# Variants of a minibinder against a Streptomyces SRPBCC protein

The target was an SRPBCC domain-containing protein from Streptomyces.

Target sequence: MSDAIPHGTSETRDGGVHLLHFELRLPHPVIRTWAAVATPEGLPTWLAAADVLEPRIGGAVALHWLNADAEGRHTVAEGTVTAWDMERVAEYTVGVHGRIRFHLERCGADGTAGTTLRFTNELRGTDELRLDNLAGWHHHFELLAAALEGRPMTGADWDAWTPDRWEQLRSQYAAVEYGGHSGPAGD

Starting binder sequence: SSLYFDLDDDEFFDKFDELFKELYELYSKAPNSKLHAQFASTGGFSAHVLEDLEYYIEKIKEEME

The predicted pose of the binder on its target:
Amino acid sequence: MSDAIPHGTSETRDGGVHLLHFELRLPHPVIRTWAAVATPEGLPTWLAAADVLEPRIGGAVALHWLNADAEGRHTVAEGTVTAWDMERVAEYTVGVHGRIRFHLERCGADGTAGTTLRFTNELRGTDELRLDNLAGWHHHFELLAAALEGRPMTGADWDAWTPDRWEQLRSQYAAVEYGGHSGPAGD
Amino acid sequence: SSLYFDLDDDEFFDKFDELFKELYELYSKAPNSKLHAQFASTGGFSAHVLEDLEYYIEKIKEEME
């Protein structure tokens, strides 16, 4: 019954700067969606632990991923809150992930039942990094939708994490880019 | 301790791109390997991202032996 997350899009500017975009229509109120993207309690249910989150412009943010690689290592991203408008905008600028922005608007039939989430990630890197992150955000947004439906990621779920879904998504994004663009055929 | 702690932003991203391209090239030669996906899908990079990339490059080279 959960619908597929709409495919994200991207554009690339000078200096290898990529802008990734997603738009989600979530059948949940803004206050719940905000809690998921802008609090230390919500973020680990779909994305990463917020070891530090000071909810104001210039505040510190430190995220660490709860899944580990085969060697038991966890990735950490640190930075600052670069935009904050309660229940409307949360923006974190962290490490090589760059600028991560969540913009929320009310939607739905009665004007209170749903949220339109407009997501932007601005980051510098190769074209392969761009595809990796499109797939990564897409997968995390599938987890966000599940968490809002009452199925949050748990410690056991993070322990059981595999890259299989990410690989499927990355192949989909790569097929659009390589099948419709000049460039080498993959495989 | 980091081998890369003295890099300015441009030097950092040049090295990041270099190591990332090397990892992807190795991944393309080992299409059944999960190591690139395990790195890329774990959700992020840290202050040690260049060392993390070198770690995964070494691991996939070992896997290909």

All structures and binding effects described here were computed rather than measured, and should be read as predictions.

## 1. p.Tyr56Arg

In the binder's third helix, Tyr56 lay against target Asp69 and hydrogen-bonded to it. With arginine there, predicted affinity was lower, and the starting design was kept. The variant could not be placed reliably on the target, but a positive charge seemed a poor substitute for the phenol ring.

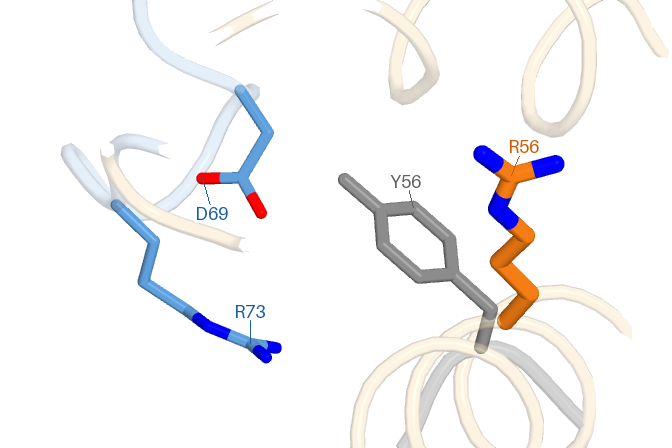
p.Tyr56Arg overlaid on the earlier pose near Asp69 and Arg73, with the old side chain gray, the new one orange and target residues blue. In every panel, a dashed line is a polar contact in that particular model; only those that persist from model to model count as bonds in the text.

## 2. p.Phe20Tyr

Phe20, in the binder's first helix, touched target Thr126, Glu128 and Leu129. Adding a hydroxyl made the modelled interaction much stronger, and this became the best design so far. Tyr20 kept Glu128 and Leu129 as partners and hydrogen-bonded to target Asp132, while binder Asp17 gained contact with target Gly125. Tyrosine probably suited the site by reaching the carboxylate while preserving a large ring's packing.

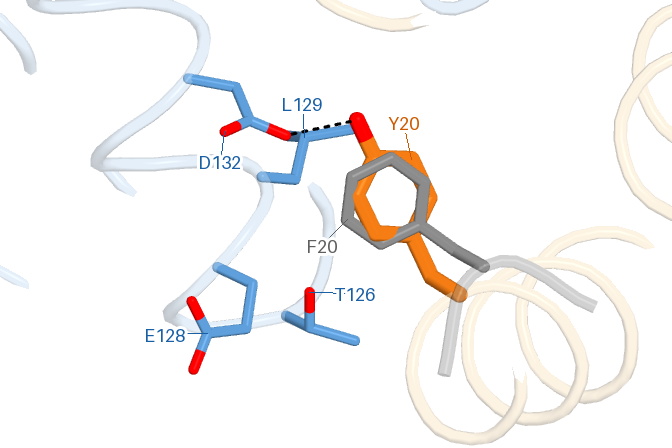
p.Phe20Tyr with target Thr126, Glu128, Leu129 and Asp132.

## 3. p.Tyr20Asn

Asparagine replaced the new tyrosine, which bridged target Glu128, Leu129 and Asp132. The variant was predicted to bind far more weakly, so Tyr20 stayed. No dependable binding geometry emerged; asparagine was presumably too short and polar to fill the ring's place.

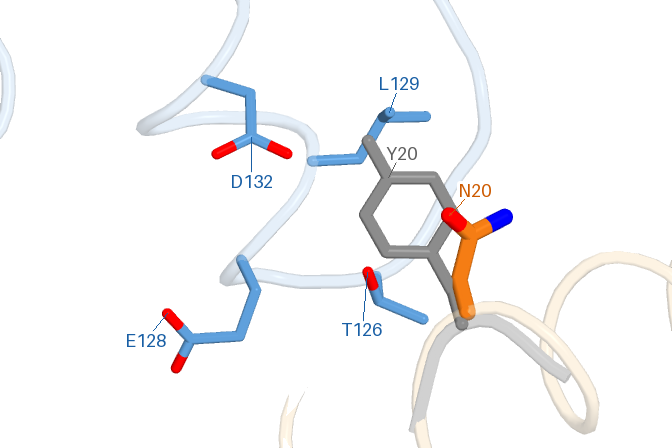
p.Tyr20Asn with target Thr126, Glu128, Leu129 and Asp132.

## 4. p.Lys34Ser

Lys34, in the binder's second helix, only grazed target Glu167 in the best design so far. Serine was predicted to be tolerated, with no clear gain, and was not adopted. It made no lasting target contact, suggesting that this charge pair contributed little.

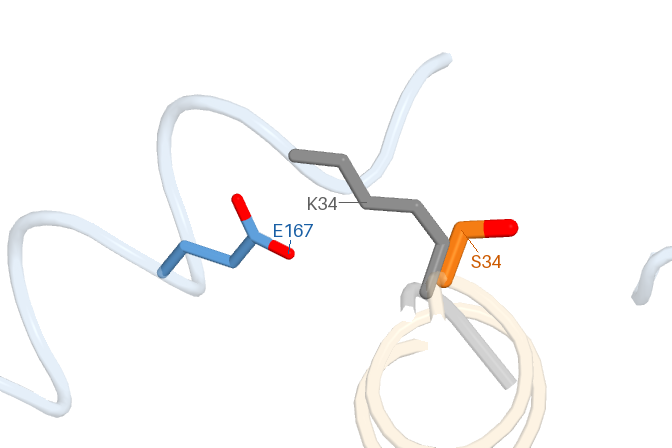
p.Lys34Ser with target Glu167.

## 5. p.His36Tyr

On the same helix, His36 rested against target Trp166. Tyrosine was predicted to be advantageous and was carried forward. Tyr36 touched and hydrogen-bonded to target Asp132. Elsewhere, binder Ser41 gained contact with target Trp161, and binder Tyr24 lost its hydrogen bond and packing with target Arg170. Another hydroxyl donating to Asp132 plausibly outweighed that loss.

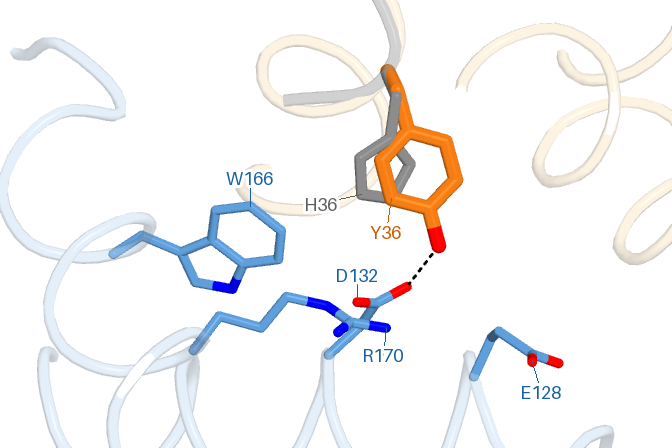
p.His36Tyr with target Glu128, Asp132, Trp166 and Arg170.

## 6. p.Tyr56Phe

This mutation removed the hydroxyl from binder Tyr56, which hydrogen-bonded to target Asp69 and the backbone of Ala70. The modelled interaction got weaker, and tyrosine was retained. Phe56 still leaned on Asp69 but made neither bond, implying that the ring alone was insufficient.

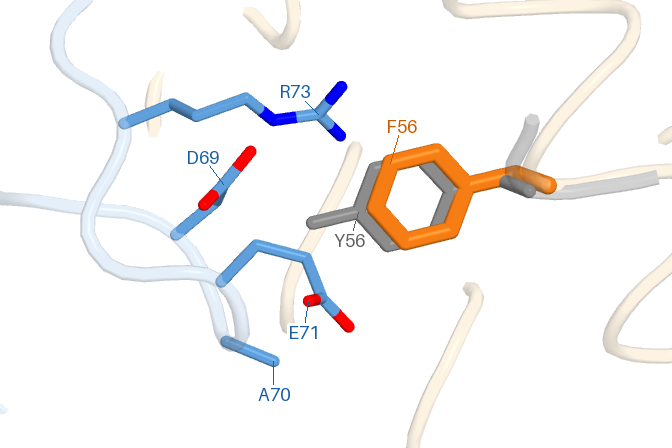
p.Tyr56Phe with target Asp69, Ala70, Glu71 and Arg73.

## 7. p.Tyr20His

Binder Tyr20, set against target Glu128 and Leu129 and bonded to Asp132, was exchanged for histidine. Predicted affinity was far lower, and the mutation was dropped. Yet His20 kept those contacts and added a hydrogen bond to target Thr126, while binder Tyr24 regained contact with target Arg170. The contacts did not explain the loss. Perhaps the smaller, more polar ring fitted less snugly or cost more to remove from water.

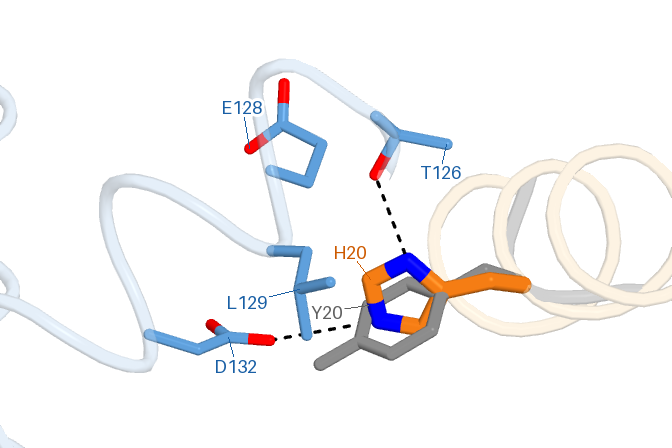
p.Tyr20His with target Thr126, Glu128, Leu129 and Asp132.

## 8. p.Phe13Tyr

Phe13, in the binder's first helix, contacted target Val96 and Arg124. The tyrosine variant was predicted to bind about as well, so phenylalanine stayed. Tyr13 touched the same residues without hydrogen-bonding to the target. Shifts elsewhere may have balanced out: binder Tyr27 and Ser28 reached target Pro184, while binder Asp17 lost its bond to the target's Thr126 backbone and binder Ser41 left target Trp161.

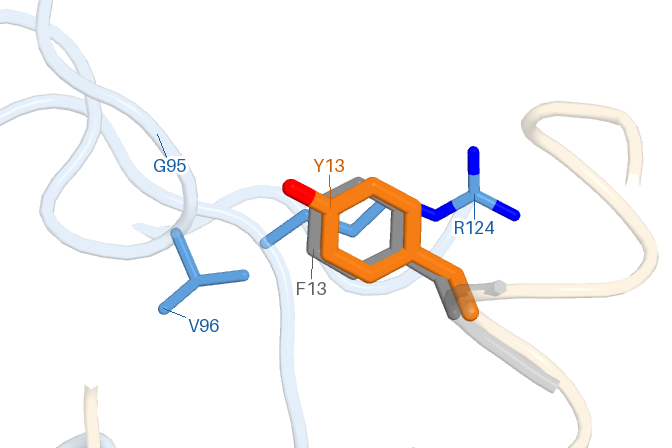
p.Phe13Tyr with target Gly95, Val96 and Arg124.

## 9. p.Asp52Ile

Asp52, in the binder's third helix, formed a salt bridge with target Arg73. The isoleucine variant was predicted to bind more tightly and became the best design so far. Ile52 nestled against Arg73. Arginine offers a hydrocarbon stem as well as a charge, and covering it may have been worth more than a salt bridge competing with water.

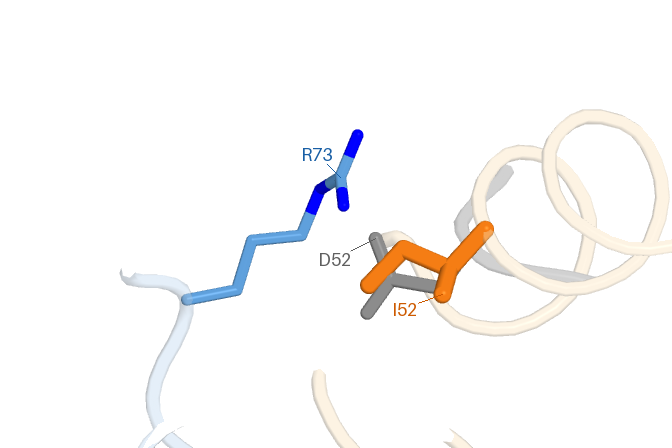
p.Asp52Ile with target Arg73.

## 10. p.Phe13Tyr

With Ile52 in place, binder Phe13 touched only target Arg124 and was again changed to tyrosine. Predicted affinity was essentially unchanged, and Phe13 remained. Tyr13 made the same contact, its hydroxyl apparently adding nothing.

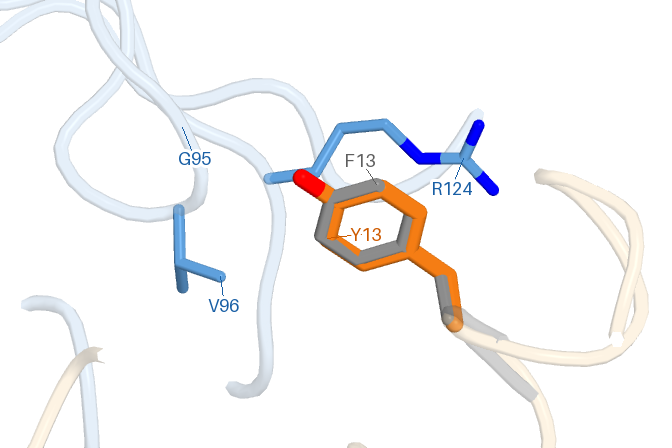
p.Phe13Tyr near target Gly95, Val96 and Arg124.

## 11. p.Tyr36Trp

Binder Tyr36 hydrogen-bonded to target Asp132 and lay against both it and Trp166. Tryptophan was predicted to be damaging and was not kept. Trp36 merely brushed Asp132, and binder Ala40, Tyr55 and Tyr56 lost packing with target Asp132, Arg73 and Asp69, respectively. Binder Tyr24 gained a bond to Asp132 and contact with target Arg170, and binder Lys34 paired with target Glu167, but these apparently could not offset an ill-fitting indole.

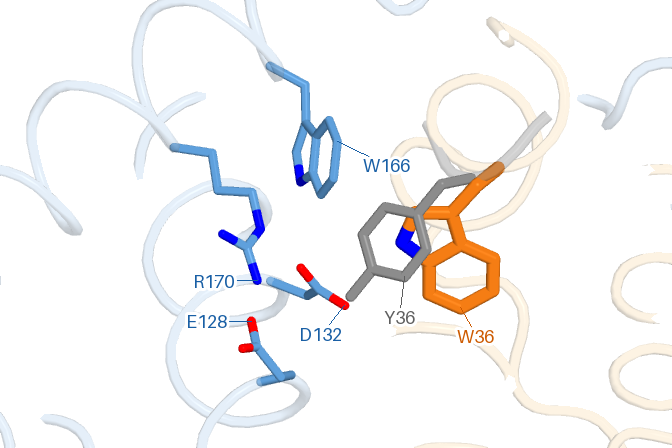
p.Tyr36Trp with target Glu128, Asp132, Trp166 and Arg170.

## 12. p.Tyr55Gln

In the binder's third helix, Tyr55 touched target Glu71 and Arg73, hydrogen-bonding to the former. Glutamine left the modelled interaction about as strong and was not adopted. Gln55 bonded to Arg73 instead, while binder Tyr56 engaged target Ala70 and binder Lys59 met target Glu71, possibly compensating for the missing ring.

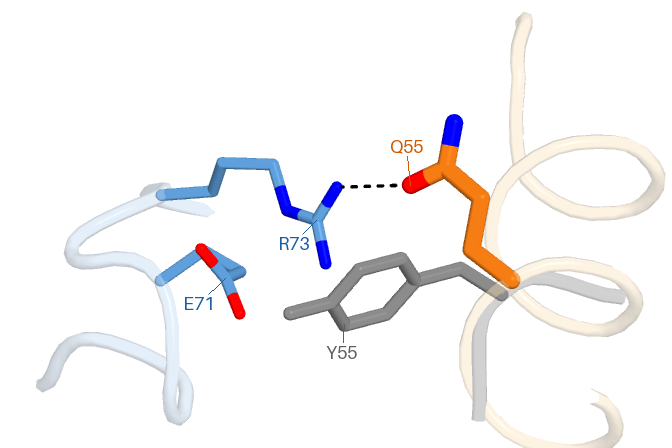
p.Tyr55Gln with target Glu71 and Arg73.

## 13. p.Phe45Ile

Phe45, in a binder loop, contacted target Val96, His97, Leu129 and Asn133, and its backbone hydrogen-bonded to target Thr75 and Val76. Predicted affinity hardly moved with isoleucine, so Phe45 stayed. Ile45 lost Leu129 and Asn133 but kept the rest, and binder Thr42 reached target Asn67. The backbone bonds and a smaller hydrophobic group seemed sufficient.

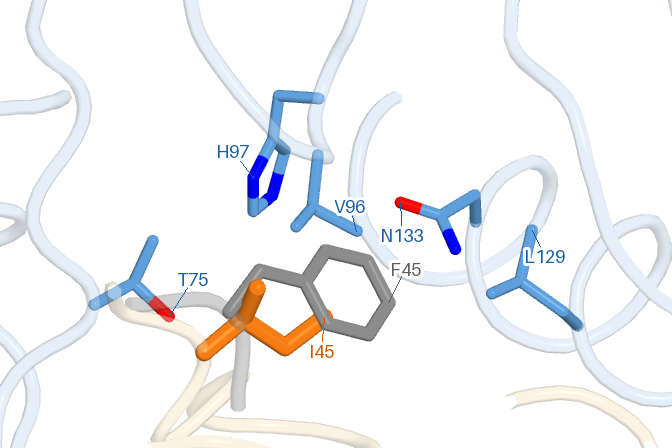
p.Phe45Ile with target Thr75, Val96, His97, Leu129 and Asn133.

## 14. p.Thr42Ser

At the end of the binder's second helix, Thr42 touched target Ala68 and Asp69 and bonded through its backbone to Thr75. Serine was predicted to be neutral and was not carried forward. Ser42 retained only the Ala68 contact, suggesting that the others mattered little.

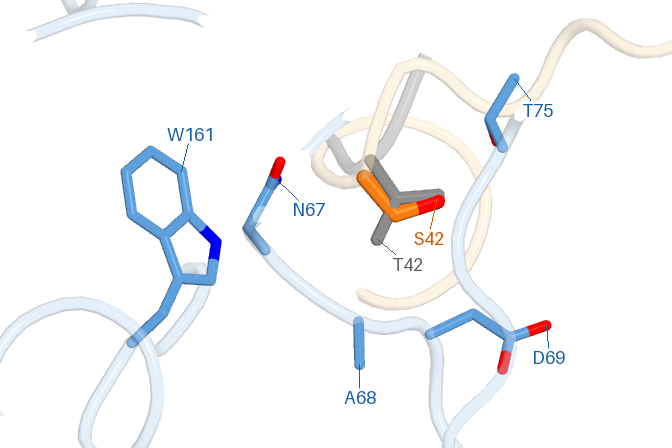
p.Thr42Ser with target Asn67, Ala68, Asp69 and Thr75.

## 15. p.Tyr36Glu

Glutamate replaced binder Tyr36, the partner of target Asp132 and Trp166. This variant was predicted to bind far worse and was discarded. Its placement was uncertain, but losing the ring and putting a negative charge beside Asp132 were likely causes.

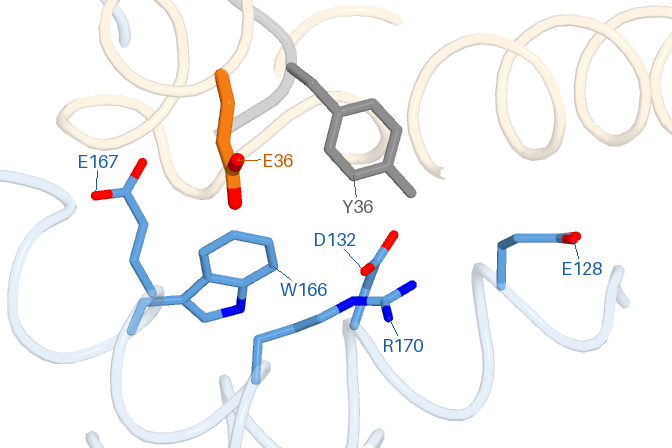
p.Tyr36Glu overlaid on the earlier pose, with target Glu128, Asp132, Trp166, Glu167 and Arg170.

## 16. p.Thr42Met

Binder Thr42, beside target Ala68, Asp69 and Thr75, was swapped for the longer methionine. Predicted binding was much the same, and threonine remained. Met42 touched target Asn67, Ala68 and Trp161 and kept the backbone bond to Thr75, while binder Ser41 lost its backbone bond to Asn67. The position appeared permissive about size.

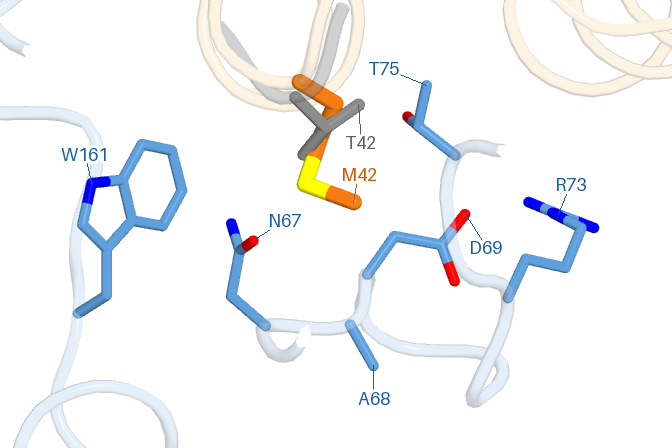
p.Thr42Met with target Asn67, Ala68, Asp69, Thr75 and Trp161.

## 17. p.Ala40Arg

Ala40, in the binder's second helix, sat against target Asp132 and Trp166. With arginine, the modelled interaction became much weaker, so alanine was kept. Arg40 formed a salt bridge with Asp132 and touched Trp166, but approached the like charge of target Arg170, and binder Tyr36 lost its hold on Asp132 and Trp166. Crowding and repulsion probably outweighed the salt bridge and new links from binder Lys34 and Gln38 to target Asp164 and Ala68, respectively.

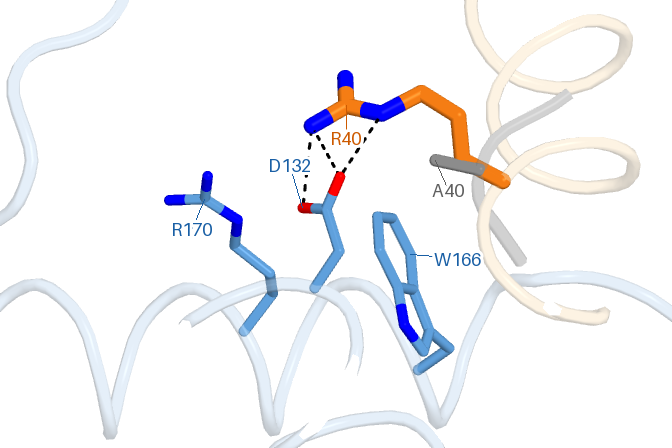
p.Ala40Arg with target Asp132, Trp166 and Arg170.

## The final design and what the predictions favored

The best design overall carried p.Phe20Tyr, p.His36Tyr and p.Asp52Ile, and was predicted to bind far more tightly than the start, with a confidently modelled interface.

Final binder sequence: SSLYFDLDDDEFFDKFDELYKELYELYSKAPNSKLYAQFASTGGFSAHVLEILEYYIEKIKEEME

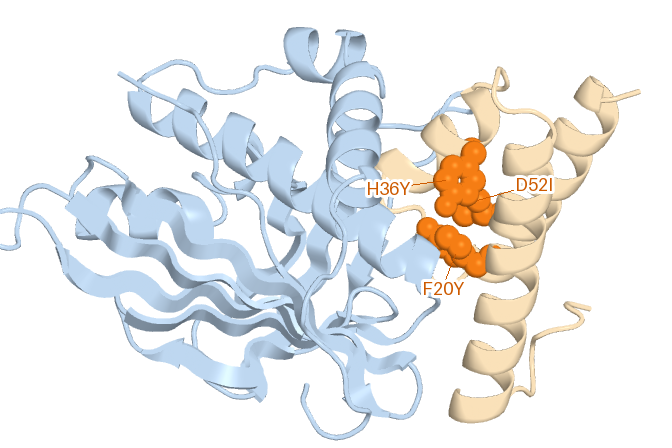
The final complex, with the target pale blue, the binder pale orange and side chains that differ from the start as orange spheres.

The predictions favored tyrosines at binder positions 20 and 36, each hydrogen-bonding to target Asp132, with the first lying against target Glu128 and Leu129 and the second against Trp166. Nearby, a small alanine at position 40 appeared to leave them room. On the third helix, they favored hydrophobic isoleucine at 52 against target Arg73, and tyrosine at 56 with its hydroxyl available to target Asp69. Binder positions 13, 34, 42, 45 and 55 tolerated the substitutions tried without clear benefit.

The models argued most strongly against smaller polar residues at 20, an acid at 36 and arginine at 40. They also disfavored tryptophan at 36 and phenylalanine or arginine at 56. On this target, a hydrogen bond or salt bridge seemed to help predicted binding only when the side chain also fitted its surroundings.